The surface our binder covers on 7,8-dihydroneopterin aldolase runs along the exposed face of a helix and spreads onto neighboring loops and helices, mixing hydrophobic patches with polar side chains and accessible backbone. Every structure and outcome we discuss is computed, and none comes from the bench.

Here is the target: MDKIILTGISAVGFHGVHDFERKNGQSFSVDVEIGLDLSKAGKNDELNQTIDYSLVVGMVINILTGPPVNLIEKVAELISEDILKNFMQAKSVSVVIHKPEAPVGAQILDVAVRIERVR

And here is our starting minibinder, 73 residues long: SLLEEYFREFAEAVEAAGGNLSRRELQEIFNKFKERFKEELEAQGFSSQEVIKELFEFQILYQEFQKEYFARQ

The predicted pose of the binder on its target:
Amino acid sequence: MDKIILTGISAVGFHGVHDFERKNGQSFSVDVEIGLDLSKAGKNDELNQTIDYSLVVGMVINILTGPPVNLIEKVAELISEDILKNFMQAKSVSVVIHKPEAPVGAQILDVAVRIERVR
Amino acid sequence: SLLEEYFREFAEAVEAAGGNLSRRELQEIFNKFKERFKEELEAQGFSSQEVIKELFEFQILYQEFQKEYFARQ
């Protein structure tokens, strides 16, 4: 299945369970893959036959900077739900959210969650 | 424009808050006005994609405001 791929959509957010996360914030980044048939848009060069990826970027940033939630799993769920709700052409969505500054008591390079949802 | 009206009200609320807001406090005020703006766009019959566009423009204005706000610290 063809995919639109957005990589490294980043913003500062306040998601997390710890007081310092809720007070100070941290950088999150999101990768999105949206499954849809791109053959008509590619053949006809018409924007209405695809998903405007700038709207997807705006939606993701809106959620990353929005009201804080506890779990990055919830952030990913909100993103996938909004994409499927607002873009009926989307047949599937894969969301990876990265929380590299997660307070896990050890030095690590990244903490990430991937979810996949289908229509 | 409705965007300019809501952003002006946000800026006034930040001024009324007395200055020296934390990043979290500034974000909380912004999120309140963003939600009000979203609700008004929906009430006026804007489509979901038009709402997304308007909210993204609102967010861009906020990012510039935020940079200027903390540059003065």

At the outset, the binder's second helix lies against target F14, R22, K23 and the stretch from N62 to G66. Its third helix follows the target helix from L55 to T65 and reaches target N86 and F87. Each candidate is made from the best design so far, which we call the parent sequence.

## Candidate 1: F56→Q

In the prediction, F56→Q renders the binder less sticky toward the target. Binder F56, on the third helix, rests against target G58 and I61. Glycine leaves room for a flat ring, and polar glutamine is probably a poor substitute there, although this candidate cannot be placed confidently on the target.

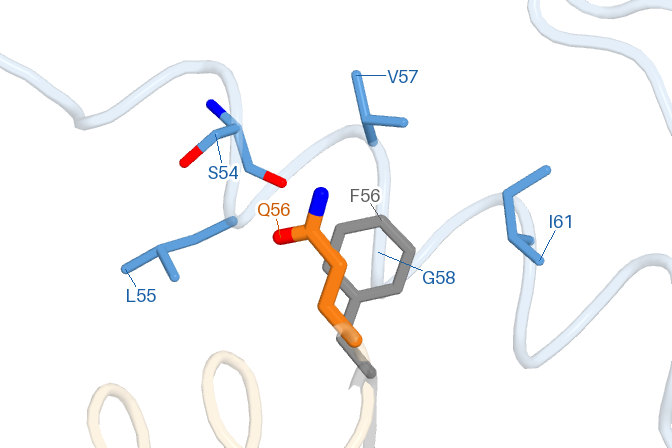
F56→Q, with the old side chain in gray, the new one in orange, and target S54, L55, V57, G58 and I61 in blue. Throughout, dashed lines are the polar contacts of just the one model drawn; the text follows the consensus of the predictions, so the two can differ.

## Candidate 2: K53→L

Our model suggests that K53→L hinders recognition of the target. Binder K53, also on the third helix, leans on target L55, so leucine might seem a natural partner. We get no reliable arrangement of the complex, and the contacts leave the loss unexplained.

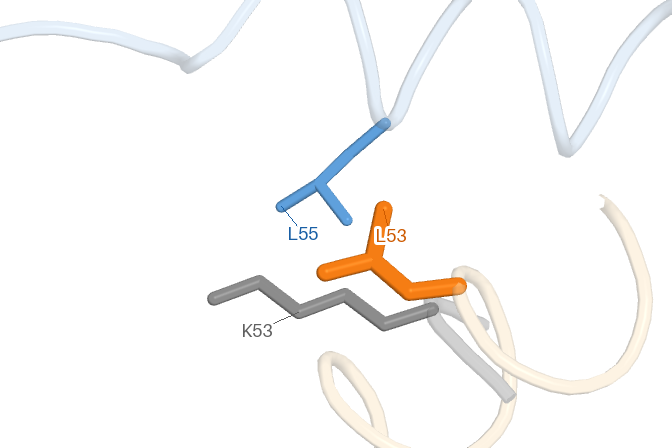
K53→L beside target L55.

## Candidate 3: S48→I

For S48→I, the computed binding verdict is unfavorable. Binder S48, near the start of the third helix, just grazes target N86. The new placement is uncertain, but a branched hydrocarbon plausibly suits that amide less well than a small hydroxyl does.

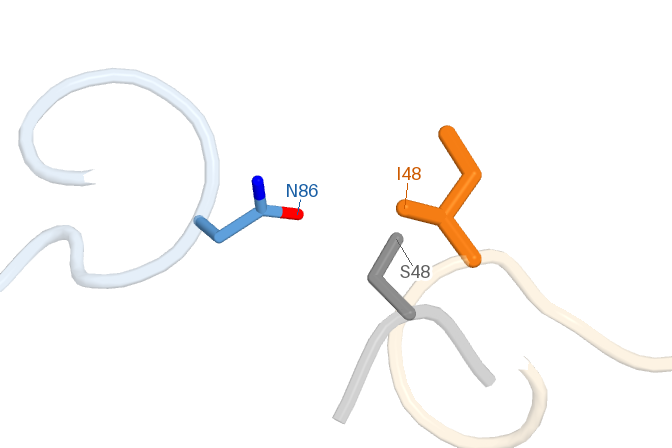
S48→I beside target N86.

## Candidate 4: F30→M

The F30→M variant shows improved predicted binding to the target. Binder F30, on the second helix, has no consistent target contact, whereas methionine brushes target T65. So light a touch explains little, though a flexible side chain may help the helix settle. M30 joins the parent sequence.

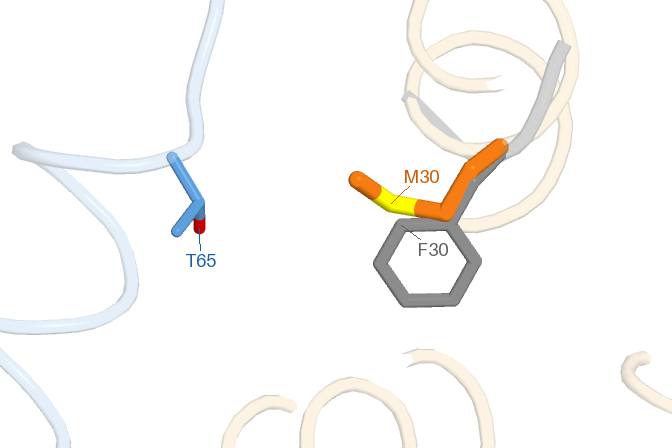
F30→M near target T65.

## Candidate 5: Q49→D

The Q49→D variant shows poorer binding in the model. Binder Q49, on the third helix, lies against target L55 and F87 and hydrogen-bonds to the backbone of target N86. Aspartate is shorter, charged and unable to donate a side-chain hydrogen bond, so it probably cannot do the same job. Its own contacts remain unresolved.

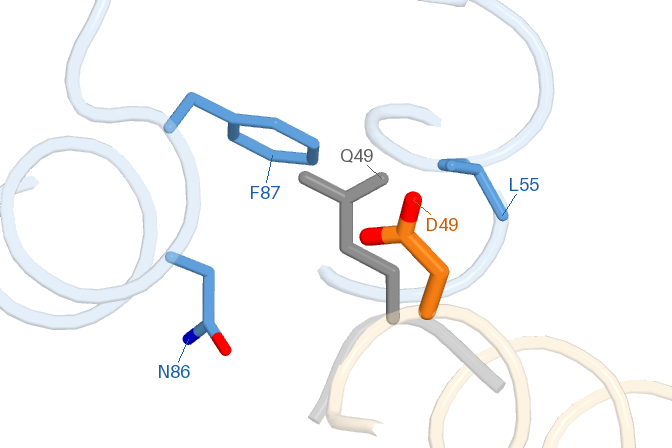
Q49→D among target L55, N86 and F87.

## Candidate 6: I52→T

As modelled, I52→T makes the binder far less sticky toward the target. Binder I52 nestles among target L55, M59 and N86. Threonine keeps the branching but is smaller and polar, which likely spoils a mostly hydrophobic fit. No dependable binding geometry emerges.

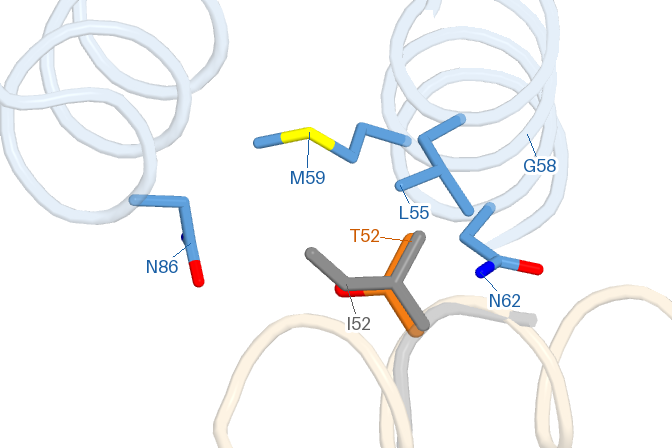
I52→T with target L55, G58, M59, N62 and N86.

## Candidate 7: I52→V + F56→L

Our model suggests that I52→V + F56→L severely hinders recognition of the target. Both positions stay hydrophobic but shrink, one against target L55, M59 and N86, the other against target G58 and I61. Size and shape seem to matter, but the docking is uncertain and we cannot divide the blame.

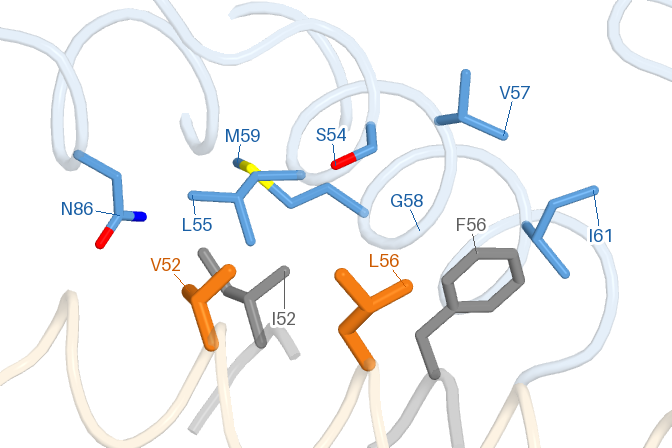
I52→V + F56→L facing target L55, G58, M59, I61 and N86.

## Candidate 8: L55→Y

Looking at L55→Y, we get a strongly unfavorable predicted verdict. This is the binder's own L55, on the third helix, and it only skims target N62. Tyrosine may be too bulky for the space, though we have no trustworthy placement to check that against.

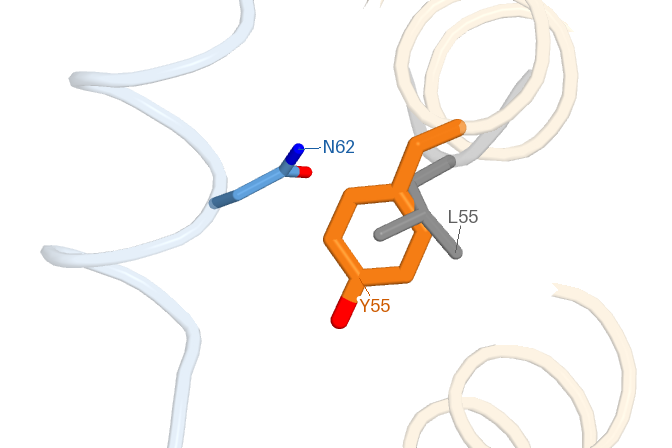
Binder L55→Y near target N62.

## Candidate 9: K53→A

The K53→A variant shows improved computed binding to the target. In the current parent sequence, binder K53 only brushes target L55, and alanine does likewise, so the contacts do not explain the gain. Perhaps a small, helix-friendly residue serves better than a long, charged one. We carry A53 forward.

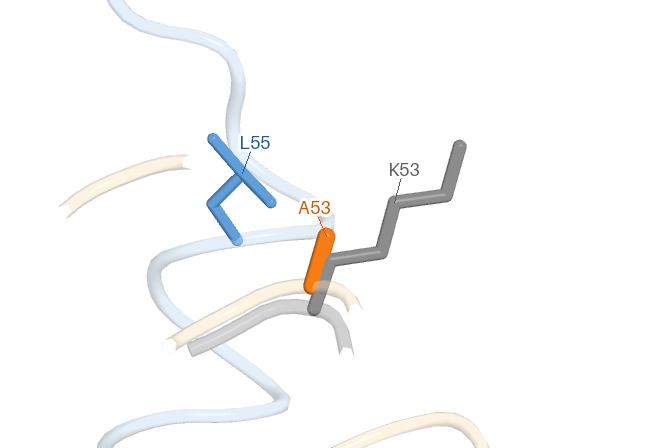
K53→A beside target L55.

## Candidate 10: K34→R

The K34→R variant shows essentially unchanged predicted binding. Binder K34, on the second helix, hydrogen-bonds to target N62. Arginine keeps that bond, rests against the same residue, and adds bonds to its backbone and to target T65. The cost of pinning down a long, well-hydrated side chain may offset these additions. We keep K34.

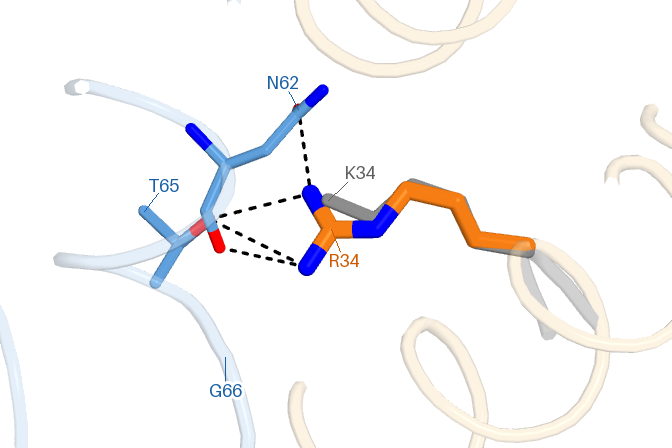
K34→R with target N62, T65 and G66.

## Candidate 11: A53→R + L55→F

Together, A53→R + L55→F are expected to leave the binder much less sticky toward the target. Two glancing contacts become closer ones: arginine presses on target L55 and forms a salt bridge with target D52, while phenylalanine settles against target N62. Meanwhile, binder S48 loses its hydrogen bond to target N86, and binder Q59 loses both its bond and its packing with target T65. The added bulk may displace the third helix, but neither edit can be singled out.

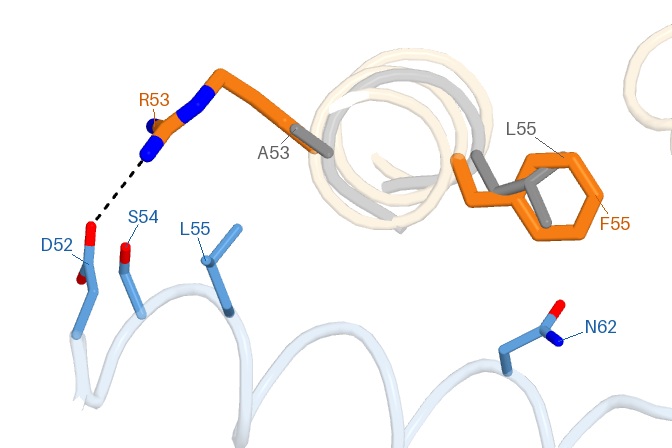
Binder A53→R + L55→F facing target D52, S54, L55 and N62.

## Candidate 12: A53→W

Our model suggests that A53→W hinders recognition of the target. Tryptophan covers target S54 and L55, more than alanine reaches, but binder Q49 loses its hydrogen bond to the backbone of target N86. A large ring here seems to disturb the contact one helical turn away.

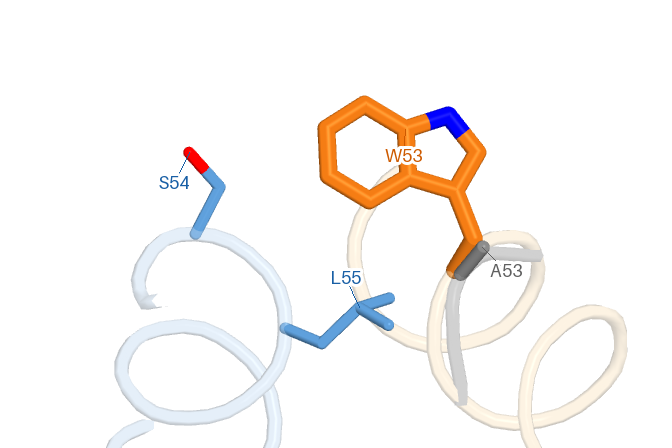
A53→W beside target S54 and L55.

## Candidate 13: R24→G + Q27→N

For R24→G + Q27→N, the predicted binding verdict is strongly favorable. Binder R24, early in the second helix, lies on target F14 and K23. Glycine trades that packing for a backbone-to-backbone hydrogen bond with target K23. The shorter N27 gives up packing against target T65 but keeps the bond to its backbone and the contact with target F14.

Nearby, binder S22 now meets target K23 and binder N31 meets target P67, although binder Q59 lets go of target I61. Smaller side chains plausibly let the second helix draw closer. The credit belongs to the pair, and both edits enter the parent sequence.

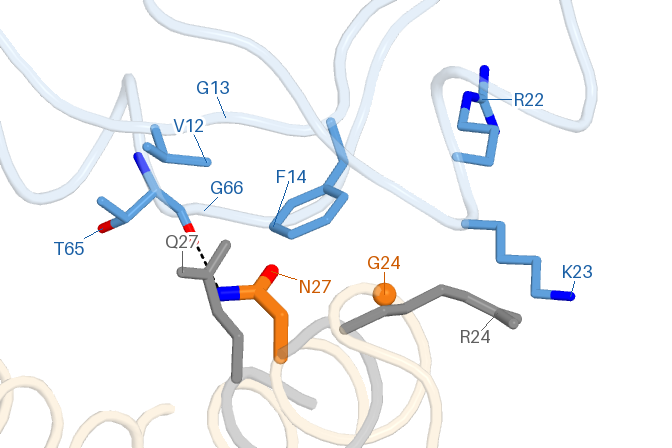
R24→G + Q27→N with target F14, R22, K23, T65 and G66.

## Candidate 14: S22→Y

The S22→Y variant shows about the same modelled binding to the target. Binder S22, in the loop before the second helix, touches target K23, and so does tyrosine. The ring finds no new partner, and S22 stays.

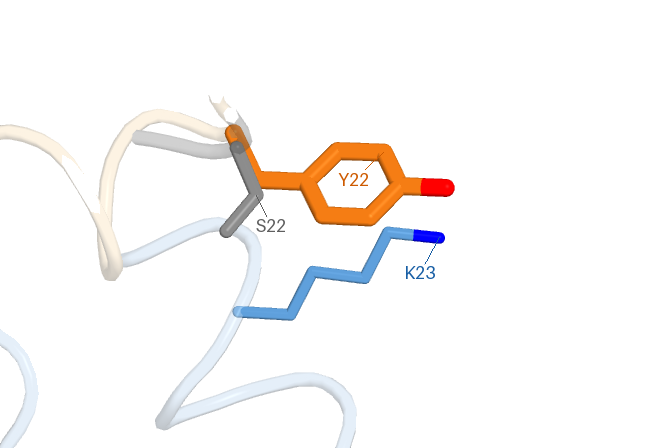
S22→Y beside target K23.

## Candidate 15: K34→R

On the updated parent sequence, the K34→R variant again shows little change in predicted binding. Arginine once more extends lysine's hydrogen bond to target N62 into a network with target N62 and T65. Either positive side chain appears adequate, and we retain lysine.

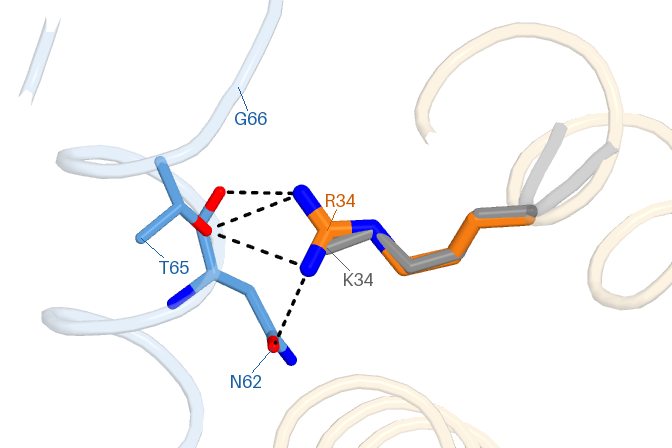
K34→R near target N62, T65 and G66.

## Candidate 16: G24→Y + I52→L

By our computation, G24→Y + I52→L renders the binder far less sticky toward the target. Tyrosine spreads over target F14, R22 and K23, but glycine's backbone bond disappears. Binder S22, R23 and N31 also lose their respective contacts with target K23, F14 and P67, while binder Q59 regains target I61. Leucine keeps target M59 and N86 but loses target L55. The ring may prop the second helix away, and leucine may fit less snugly, so either edit could contribute.

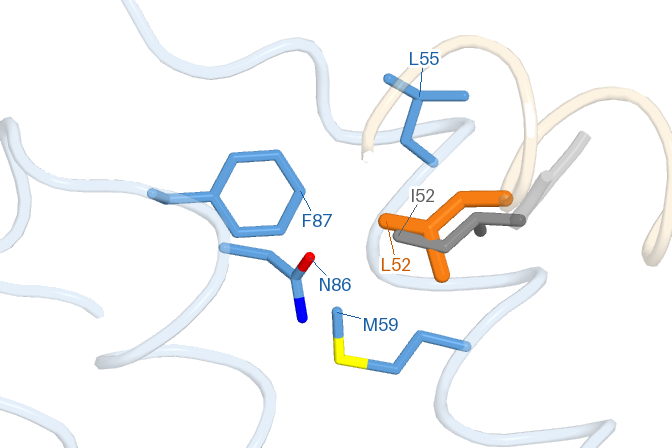
I52→L among target L55, M59, N86 and F87.

## Candidate 17: S48→V

Our model suggests that S48→V greatly hinders recognition of the target. In this parent sequence, binder S48 hydrogen-bonds to target N86, which valine can only lean against. Binder Q49 loses its bond to the target N86 backbone and its contact with target F87, and binder I52 parts from target N86. As isoleucine also fares poorly here, serine's small hydroxyl seems to help seat this end of the helix.

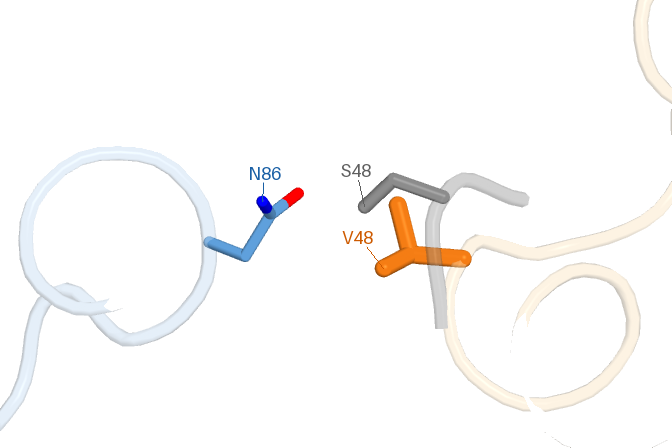
S48→V beside target N86.

## Candidate 18: F56→D

With F56→D, the modelled binding verdict is unfavorable. Aspartate still touches target G58 but no longer reaches target I61, and binder S48 loses its bond to target N86. Like glutamine earlier, it probably lacks the broad hydrophobic face this patch calls for.

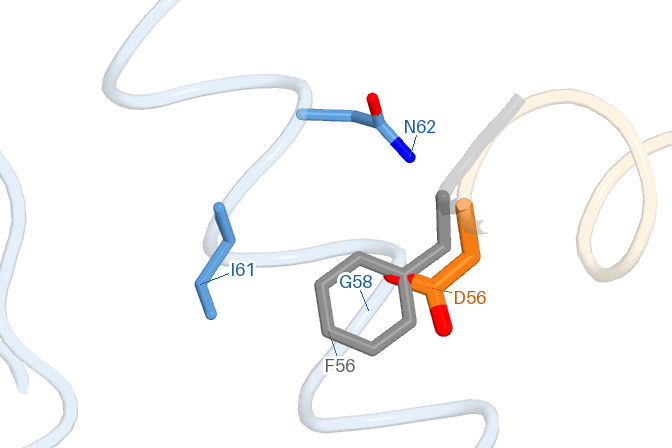
F56→D facing target G58, I61 and N62.

## Candidate 19: L55→M + Q59→R

The L55→M + Q59→R variant shows sharply reduced predicted binding to the target. Methionine skims target N62 just as leucine does. Arginine, a turn farther along the third helix, lies across target I61 and T65 but lacks glutamine's hydrogen bond to the latter. Binder Q49 also loses its bond to the target N86 backbone, and binder F56 loses target I61. Arginine may be crowding that phenylalanine, though we cannot separate the two edits.

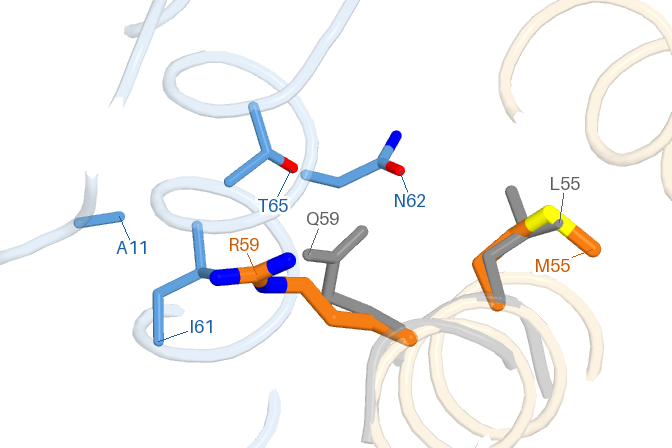
Binder L55→M + Q59→R with target A11, I61, N62 and T65.

## What the target wants

Our best design is candidate 13, which carries R24→G + Q27→N + F30→M + K53→A and is predicted to bind far better than the start.

Here is its sequence: SLLEEYFREFAEAVEAAGGNLSRGELNEIMNKFKERFKEELEAQGFSSQEVIAELFEFQILYQEFQKEYFARQ

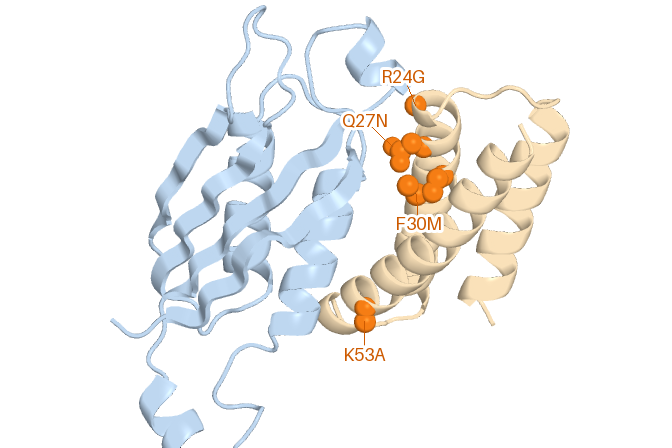
The whole final complex, with the target in pale blue, the binder in pale orange, and side chains that differ from the start as orange spheres.

On the binder's third helix, the predictions favor a closely fitted hydrophobic center: isoleucine at 52 against target L55 and M59, and phenylalanine at 56 over target G58 and I61. Neutral hydrogen-bonding residues flank it, with binder S48 and Q49 holding target N86, and binder Q59 holding target T65. Alanine does best among the residues tried at 53.

On the second helix, they favor the compact pair G24 and N27, which bond to the target backbone at K23 and T65, along with methionine at 30. Binder R23 and N31 add contacts to the target loops around F14 and P67, and lysine or arginine at 34 serves target N62 about equally well.

They disfavor polar replacements at binder 52 and 56, shrinking both together, branched hydrophobic residues at 48, aspartate at 49, and large rings at 53 or 55. Above all, the predictions favor keeping both helices closely seated, so be wary of a bigger side chain that gains a contact while its neighbors lose their hydrogen bonds.